Q: The target is a predicted Rrf2-family transcriptional regulator of sulfate adenylyltransferase from Streptosporangiaceae, with this sequence: MRISARTQYALGAMLALAVADSPVHAERIAVTQDIPRRFCDNILLQLRRAGLIRSQRGPDGGYWLARPPGEIALADVIRVTEGAEQALRPFSPAAAPLAEIWDRLRSHEDALLSEITLADVVASRDRPNGGAASNGGPPADAPAGREVP

The starting design is a 68-residue minibinder: NEHFIIFYDIFIKILEEIIEDLKNILKIFEKGASKESAKEFIKELKEIIREYEEEHEELEKRREEAEQ

Predicted complex (target, then binder):
Amino acid sequence: MRISARTQYALGAMLALAVADSPVHAERIAVTQDIPRRFCDNILLQLRRAGLIRSQRGPDGGYWLARPPGEIALADVIRVTEGAEQALRPFSPAAAPLAEIWDRLRSHEDALLSEITLADVVASRDRPNGGAASNGGPPADAPAGREVP
Amino acid sequence: NEHFIIFYDIFIKILEEIIEDLKNILKIFEKGASKESAKEFIKELKEIIREYEEEHEELEKRREEAEQ
Repeated sequence: MRISARTQYALGAMLALAVADSPVHAERIAVTQDIPRRFCDNILLQLRRAGLIRSQRGPDGGYWLARPPGEIALADVIRVTEGAEQALRPFSPAAAPLAEIWDRLRSHEDALLSEITLADVVASRDRPNGGAASNGGPPADAPAGREVP
Repeated sequence: NEHFIIFYDIFIKILEEIIEDLKNILKIFEKGASKESAKEFIKELKEIIREYEEEHEELEKRREEAEQ
């Protein structure tokens, strides 16, 4: 499995939004996730166009998850940034018999990543099994952006 | 940095599972391989395994760096 720098930055951005109590501005996401600013804006646009995040302008705005973290799989994010319908052709025509093995490997990777949600990642950081309800979803009427440590 | 550790752990686990599966496939072909065409397939499969092992090592380095 090959995870591009773009995918790593997108996962970082999604995690930052998953743990936030309110909308987060792009500058704060870039600083807290160590994402080069020029990439951060483009990545957030890609995620928004894919329907994984939403945004609002203004001092009380920013970005937030379009669905609860338990409804967003890692595969959903990776599929957006790596392109789900791209055919991977790692072999020349002379090595075509290996192409089916590669297709099965990619399907297996996707299946494993589809079973892991952003909520699972958050729970692994904070507590072993966070079954309790929390205020994870940002409302449209969120307070002004918070200073990030 | 520290929040990336979880992603690296997930990816490392996935790579380890894939490497194990590929090595089990390799064992099957090595036990039954007596034909020249099977030898070429085994050679290419070993190269694929090496590429996954290199990616695994790279992710382990990134994970260790993220802890610092």

What is the site like?

A: It is mostly helical and rich in nonpolar side chains, with some polar and charged ones, and it includes the target's N-terminus and the loop around its Phe91. The binder has two helices and starts without a reliable placement. Every structure and change in binding here is computed, not measured.

Q: Is predicted binding diminished in the mutant with F7H, F11Y and I14F?

A: Yes, diminished. In the binder's first helix, two phenylalanines become more polar and an isoleucine grows bulkier. Neither design docks convincingly, so contacts cannot explain the loss.

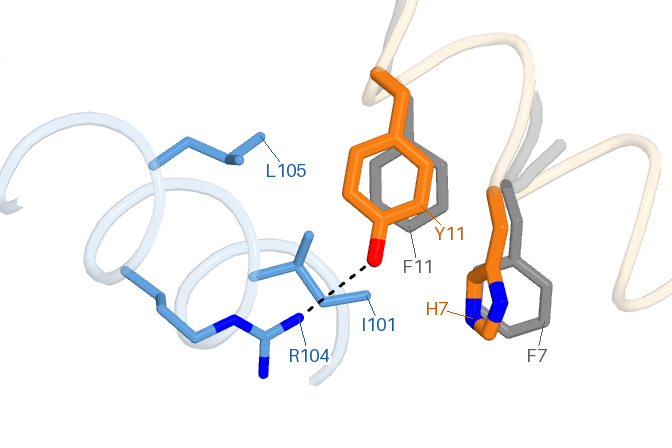
F11Y and F7H, with the old binder laid onto the new pose near target Ile101, Arg104 and Leu105; old side chains are gray, new ones orange and target residues blue. Here and below, any dashes link polar atoms that lie close in one sampled model; the text follows the consensus of the predictions, so the two can differ.

Q: Does F11M alone raise, lower or preserve modelled binding?

A: It lowers it. Methionine is still nonpolar, but flexible and without a ring. That may matter, though the placement remains too uncertain to say why.

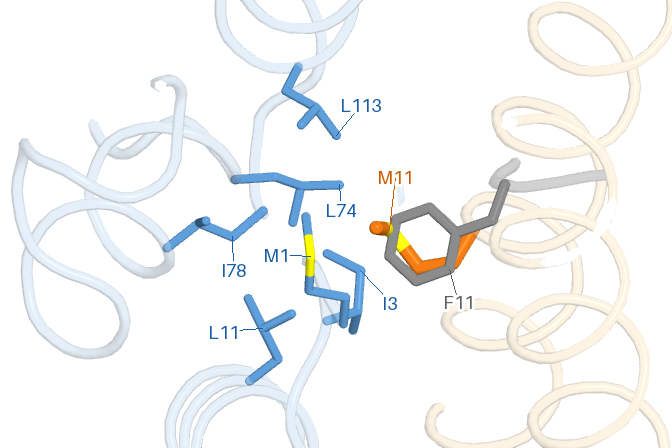
F11M near target Met1, Ile3, Leu11, Leu74, Ile78 and Leu113.

Q: Predicted gain, loss or no change from F7A?

A: Loss. Alanine removes the binder's ring at this position, plausibly leaving less surface to bury. There is still no dependable pose to check that against.

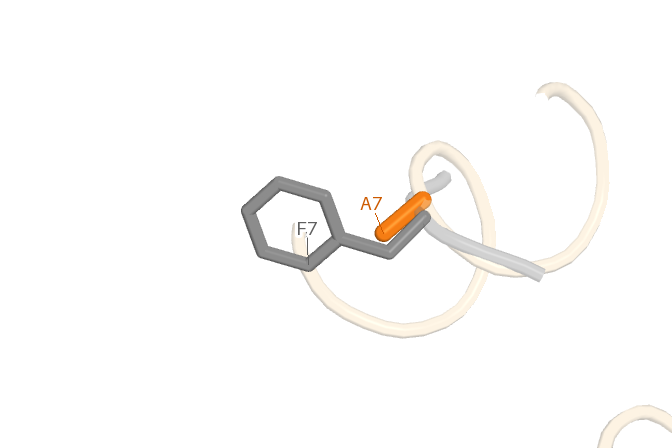
F7A, with the old binder laid onto the new pose and no target residue close enough to draw.

Q: Should the mutant with Y8R, L15M and E51N bind worse than the best design so far?

A: Yes, it is expected to. The first helix gains a positive charge and a more flexible side chain, while the second loses an acid. With both poses uncertain, no replacement can be singled out, and the starting design stays.

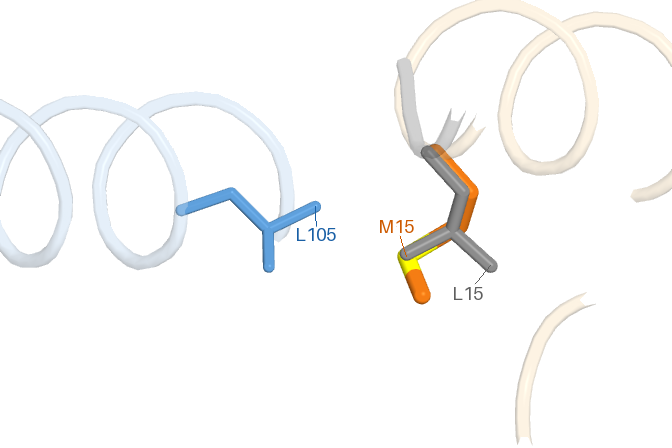
L15M near target Leu105, with the old binder laid onto the new pose.

Q: Is computed binding diminished by S37E?

A: No, it is greatly enhanced, and this becomes the best design so far. The binder now has a defined placement, yet its Glu37, in the second helix, makes no lasting contact with the target. Glutamate favors helices more than serine does, so it may steady the fold, but contacts do not explain the gain.

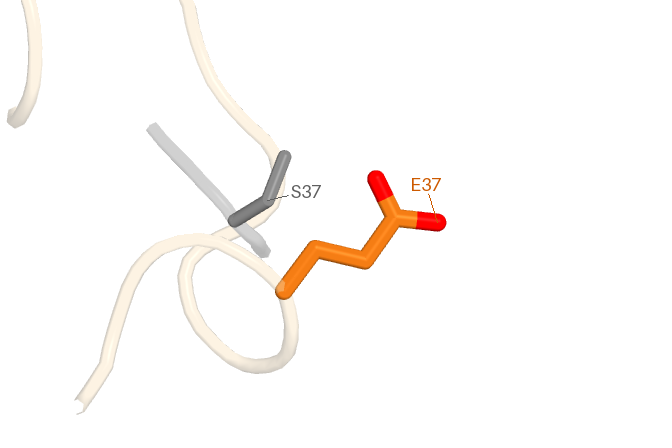
S37E, with no target residue close enough to draw.

Q: Does I6L raise, lower or preserve predicted binding?

A: It lowers it sharply. The binder's Ile6, in the first helix, rests against target Val121, and with leucine the whole pose becomes uncertain. The two side chains are equal in size, so where they branch may matter.

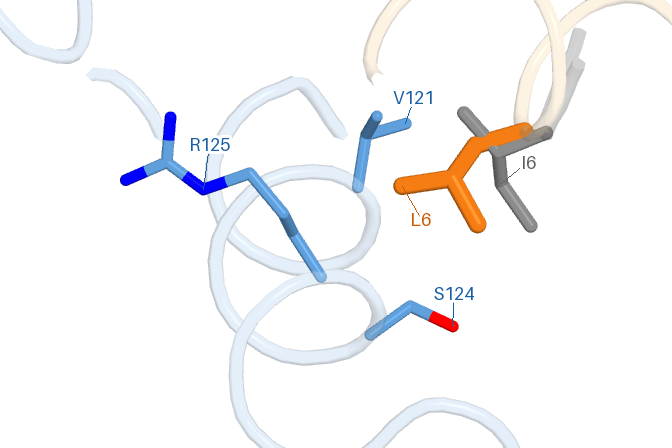
I6L near target Val121, Ser124 and Arg125.

Q: Modelled gain, loss or no change from E47W with E55V?

A: A large loss. In the binder's second helix, Glu47 grazes target Arg89, while Glu55 lies against target Arg2 and hydrogen-bonds to the backbone of target Ile3. The mutant has no clear placement. Two nonpolar side chains may suit these polar surroundings poorly, but their effects cannot be separated.

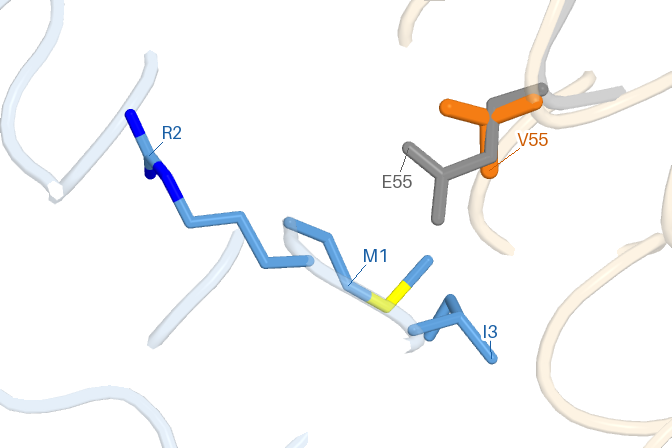
E55V near target Met1, Arg2 and Ile3.

Q: Should E44M with E55R bind worse than the best design so far?

A: Yes, far worse by prediction, and the pose again becomes unreliable. The binder's Glu44 sits against target Phe91 and Ala95 and hydrogen-bonds to target Ser92, bonds that methionine is ill-equipped to make. The binder's Arg55 would also bring a positive charge beside target Arg2. Either could contribute.

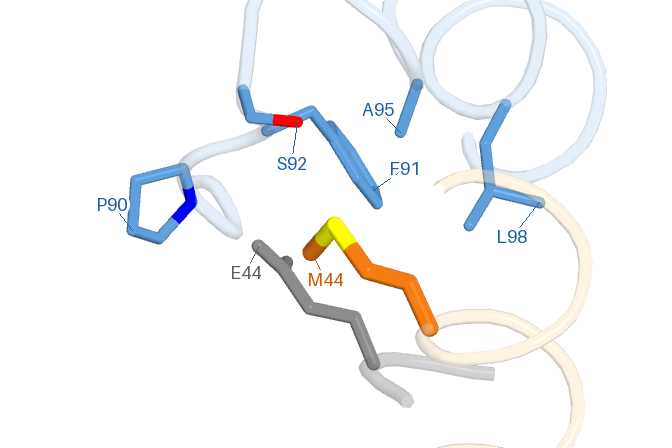
E44M near target Pro90, Phe91, Ser92, Ala95 and Leu98.

Q: Is predicted binding diminished in the H3D mutant?

A: No, it is enhanced, and Asp3 is carried forward. At the start of the binder's first helix, His3 touches target Leu15 and Arg125 and hydrogen-bonds to target Gln33. Aspartate gives up that bond but forms a salt bridge with Arg125. The charge pairing seems to outweigh this and the loss of binder Ile6 and Phe41 contacts with target Val121 and Ala95, respectively.

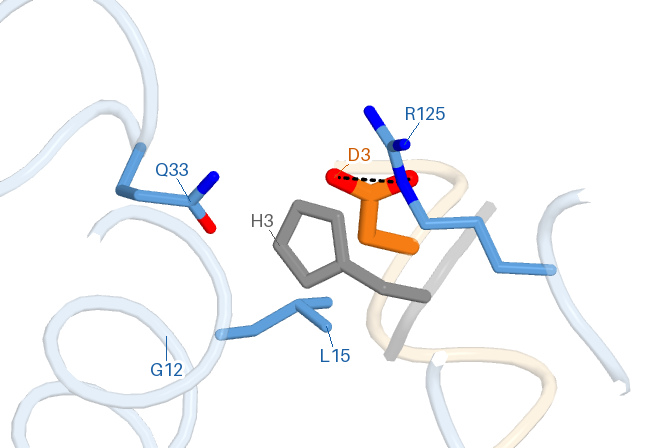
H3D near target Gly12, Leu15, Gln33 and Arg125.

Q: Do F7L, L15F and E51K together raise, lower or preserve computed binding?

A: They lower it greatly. The binder's Leu7 meets the same target residues as Phe7, namely Leu11, Leu15, Leu74 and Val121, though with less bulk. The binder's Phe15 keeps target Met1 and adds target Ile3, but its Lys51 loses the salt bridge from Glu51 to target Arg89. Binder Phe11 and Ile14 also leave target Met1, and binder Ile18 leaves target Leu105. Both charge reversal and disturbed packing are suspects.

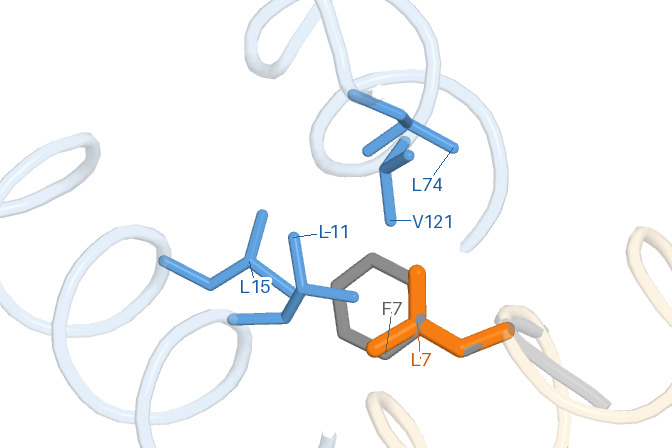
F7L near target Leu11, Leu15, Leu74 and Val121.

Q: Predicted gain, loss or no change from F11Y, I14Y and E44V?

A: A large loss, with no trustworthy pose left. The binder's Phe11 nestles among target Met1, Ile3, Leu11, Ile78 and Leu113, and its Ile14 meets target Met1, Leu112 and Leu113. Tyrosines would add bulk and hydroxyls to this greasy patch, while binder Val44 cannot hydrogen-bond to target Ser92 as glutamate does. No single cause is isolated.

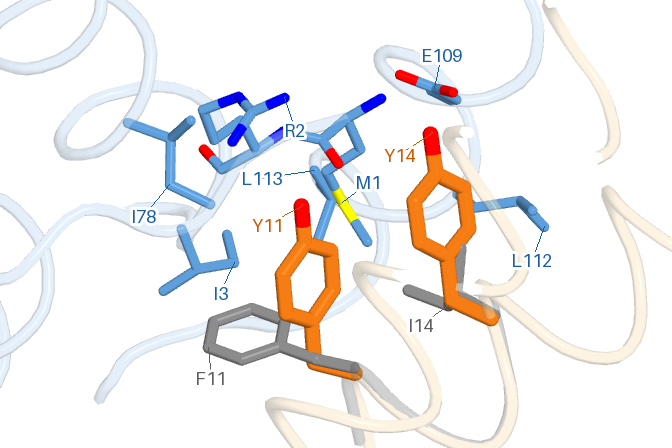
F11Y and I14Y, with the mutant laid onto the earlier pose near target Met1, Ile3, Ile78, Leu112 and Leu113.

Q: Should the mutant with F7W, I18V and E47D bind worse than the best design so far?

A: Yes, it is expected to be much worse. The binder's Trp7 keeps Phe7's partners, its Val18 still meets target Leu105 and Glu109, and its shorter Asp47 no longer brushes target Arg89. Nearby, binder Asp3, Ile6 and Ile10 lose packing against target Arg125, Ser124 and Ile116, respectively. The bigger ring may prop the helix away, although it is not tested alone.

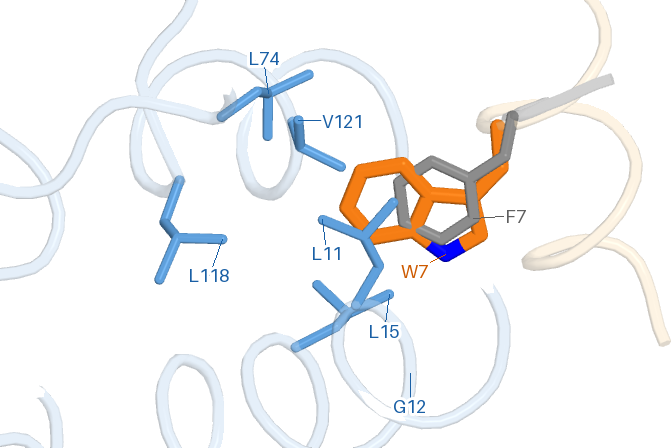
F7W near target Leu11, Leu15, Leu74 and Val121.

Q: Is modelled binding diminished by D21T?

A: No, it is about the same, and the replacement is not kept. The binder's Asp21, in the first helix, only skims target His108. Threonine loses that touch, and binder Asp3 loses packing against target Arg125, apparently at little cost.

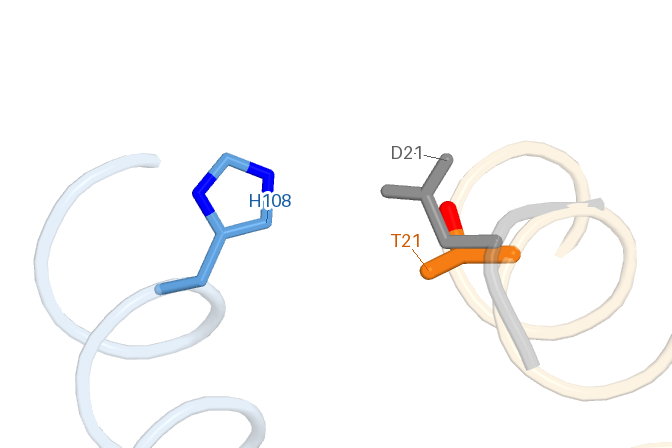
D21T near target His108.

Q: Does F4M with E55S raise, lower or preserve predicted binding?

A: It raises it, and both are carried forward. The binder's Met4 keeps Phe4's contact with target Gln8 but not Gly12. Its Ser55 hydrogen-bonds to the backbone of target Met1, replacing glutamate's contacts with target Arg2 and Ile3, and binder Ile6 regains target Val121. Slimmer side chains may let the binder settle better, but the credit belongs to the pair.

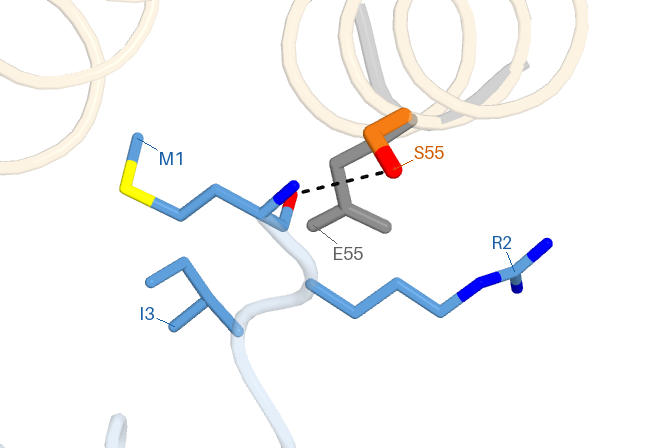
E55S near target Met1, Arg2 and Ile3.

Q: Computed gain, loss or no change from E58P?

A: A large loss. Neither side chain steadily contacts the target, but the position lies within the binder's second helix, which proline tends to disrupt. One turn along, binder Arg62 loses its hydrogen bond to the backbone of target Ile3, consistent with such a distortion.

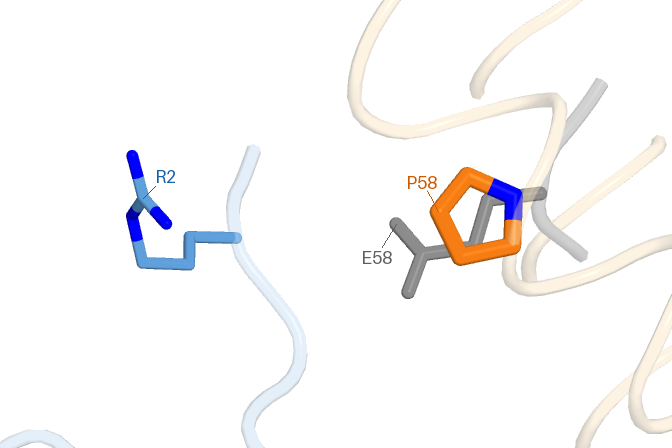
E58P near target Arg2.

Q: Should I14V, I18M and L22I together bind worse than the best design so far?

A: No, binding is predicted to improve, and all three first-helix replacements are kept. The binder's Val14 holds target Met1 and Leu112 but releases Leu113. Its Met18 adds target His108 to Leu105 and Glu109, and its Ile22 stays against target Leu105.

Binder Glu17 and Asp21 now hydrogen-bond to target His108, and Glu17 also meets target Leu112. This closer fit may outweigh the loss of binder Phe41's contact with target Ile101 and binder Glu44's hydrogen bonds to target Ser92, which therefore look dispensable.

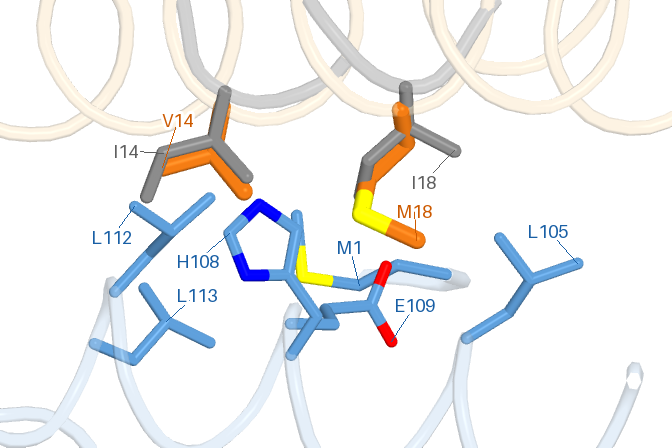
I14V and I18M near target Met1, Leu105, His108, Glu109, Leu112 and Leu113.

Q: Is predicted binding diminished with K39E, F41I and R62M?

A: No, it is roughly unchanged, and none is kept. In the binder's second helix, position 39 stays clear of the target, and Ile41 retains target Ala95, Pro97 and Leu98 while losing Ala94. Binder Met62 only grazes target Gln8, without arginine's hydrogen bonds to it and to the target's Ile3 backbone. Binder Asp21 also loses its bond to target His108. These contacts may be minor, or the effects may cancel.

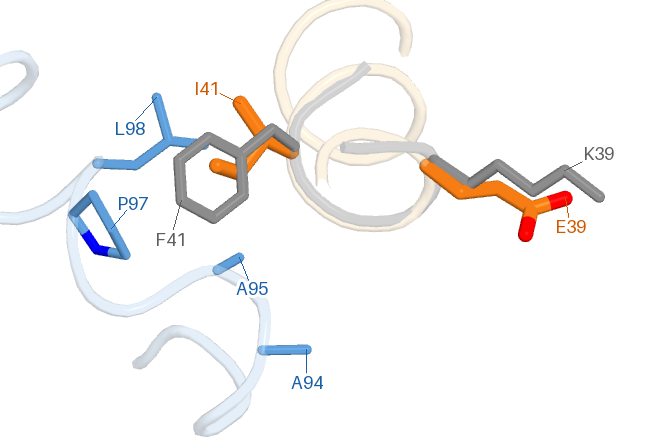
F41I and K39E, with target Ala94, Ala95, Pro97 and Leu98.

Q: Does E53Q raise, lower or preserve modelled binding?

A: It roughly preserves it and is not adopted. Neither residue at this second-helix position engages the target, so the charge probably matters little.

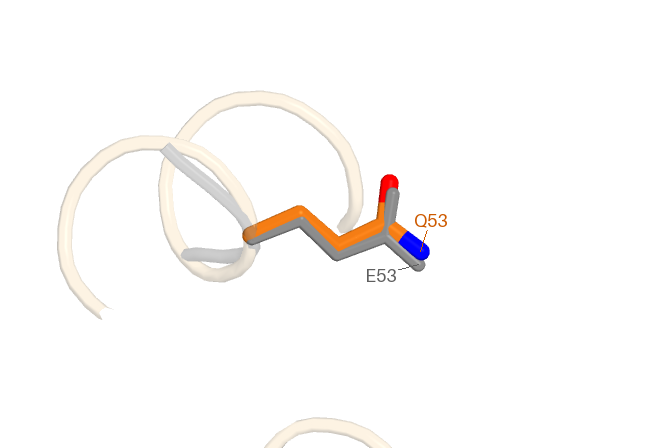
E53Q, with no target residue close enough to draw.

Q: Predicted gain, loss or no change from E51R?

A: Loss. The binder's Glu51 forms a salt bridge with target Arg89, whereas arginine brings a like charge and makes no stable contact. Binder Ile48 also leaves Arg89, and binder Glu17 and Ile25 lose their links to target His108 and Leu105, respectively. This lone replacement suggests an acid belongs here, in keeping with the earlier asparagine and lysine mutants.

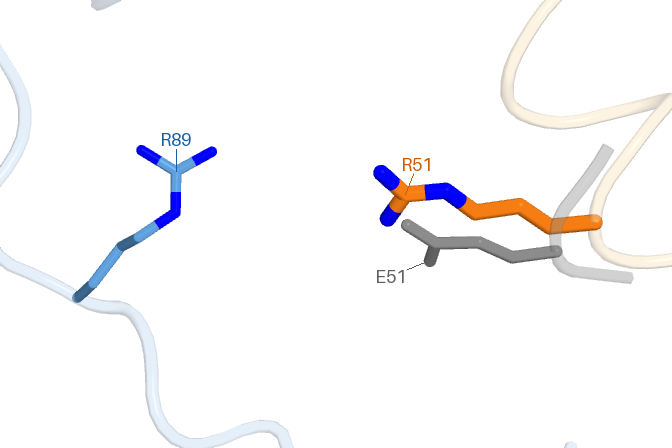
E51R near target Arg89.

Q: Which design is best overall?

A: The one carrying H3D, F4M, I14V, I18M, L22I, S37E and E55S. It is confidently placed and predicted to bind far better than the start: NEDMIIFYDIFIKVLEEMIEDIKNILKIFEKGASKEEAKEFIKELKEIIREYEESHEELEKRREEAEQ

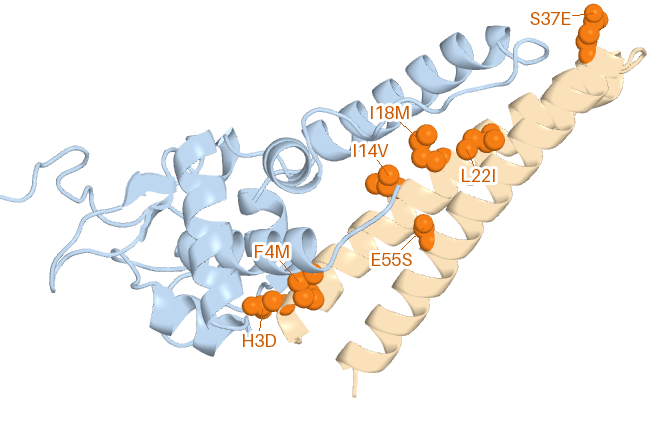
The final complex, with the target pale blue, the binder pale orange and side chains that differ from the start as orange spheres.

Q: What does this target want from a binder?

A: The predictions favor a nonpolar face on the binder's first helix: Ile6 against target Val121, Phe7 and Phe11 among the target's leucines and their neighbors, and Val14, Met18 and Ile22 running from target Met1 to Leu105. On the binder's second helix, Phe41, Leu45 and Ile48 cover the region around target Leu98 and Trp102.

They also favor acids at binder positions 3 and 51, facing target Arg125 and Arg89, and glutamate at 37, for reasons the contacts leave open. Binder Ser55, paired with Met4, suits the target's N-terminus, while binder Glu17 and Asp21 meet target His108.

They disfavor leucine at binder position 6, a positive charge at 51 and proline at 58. Every mutant that replaces binder Phe7 or Phe11, or puts a ring at 14, also fares worse, though most carry other replacements too.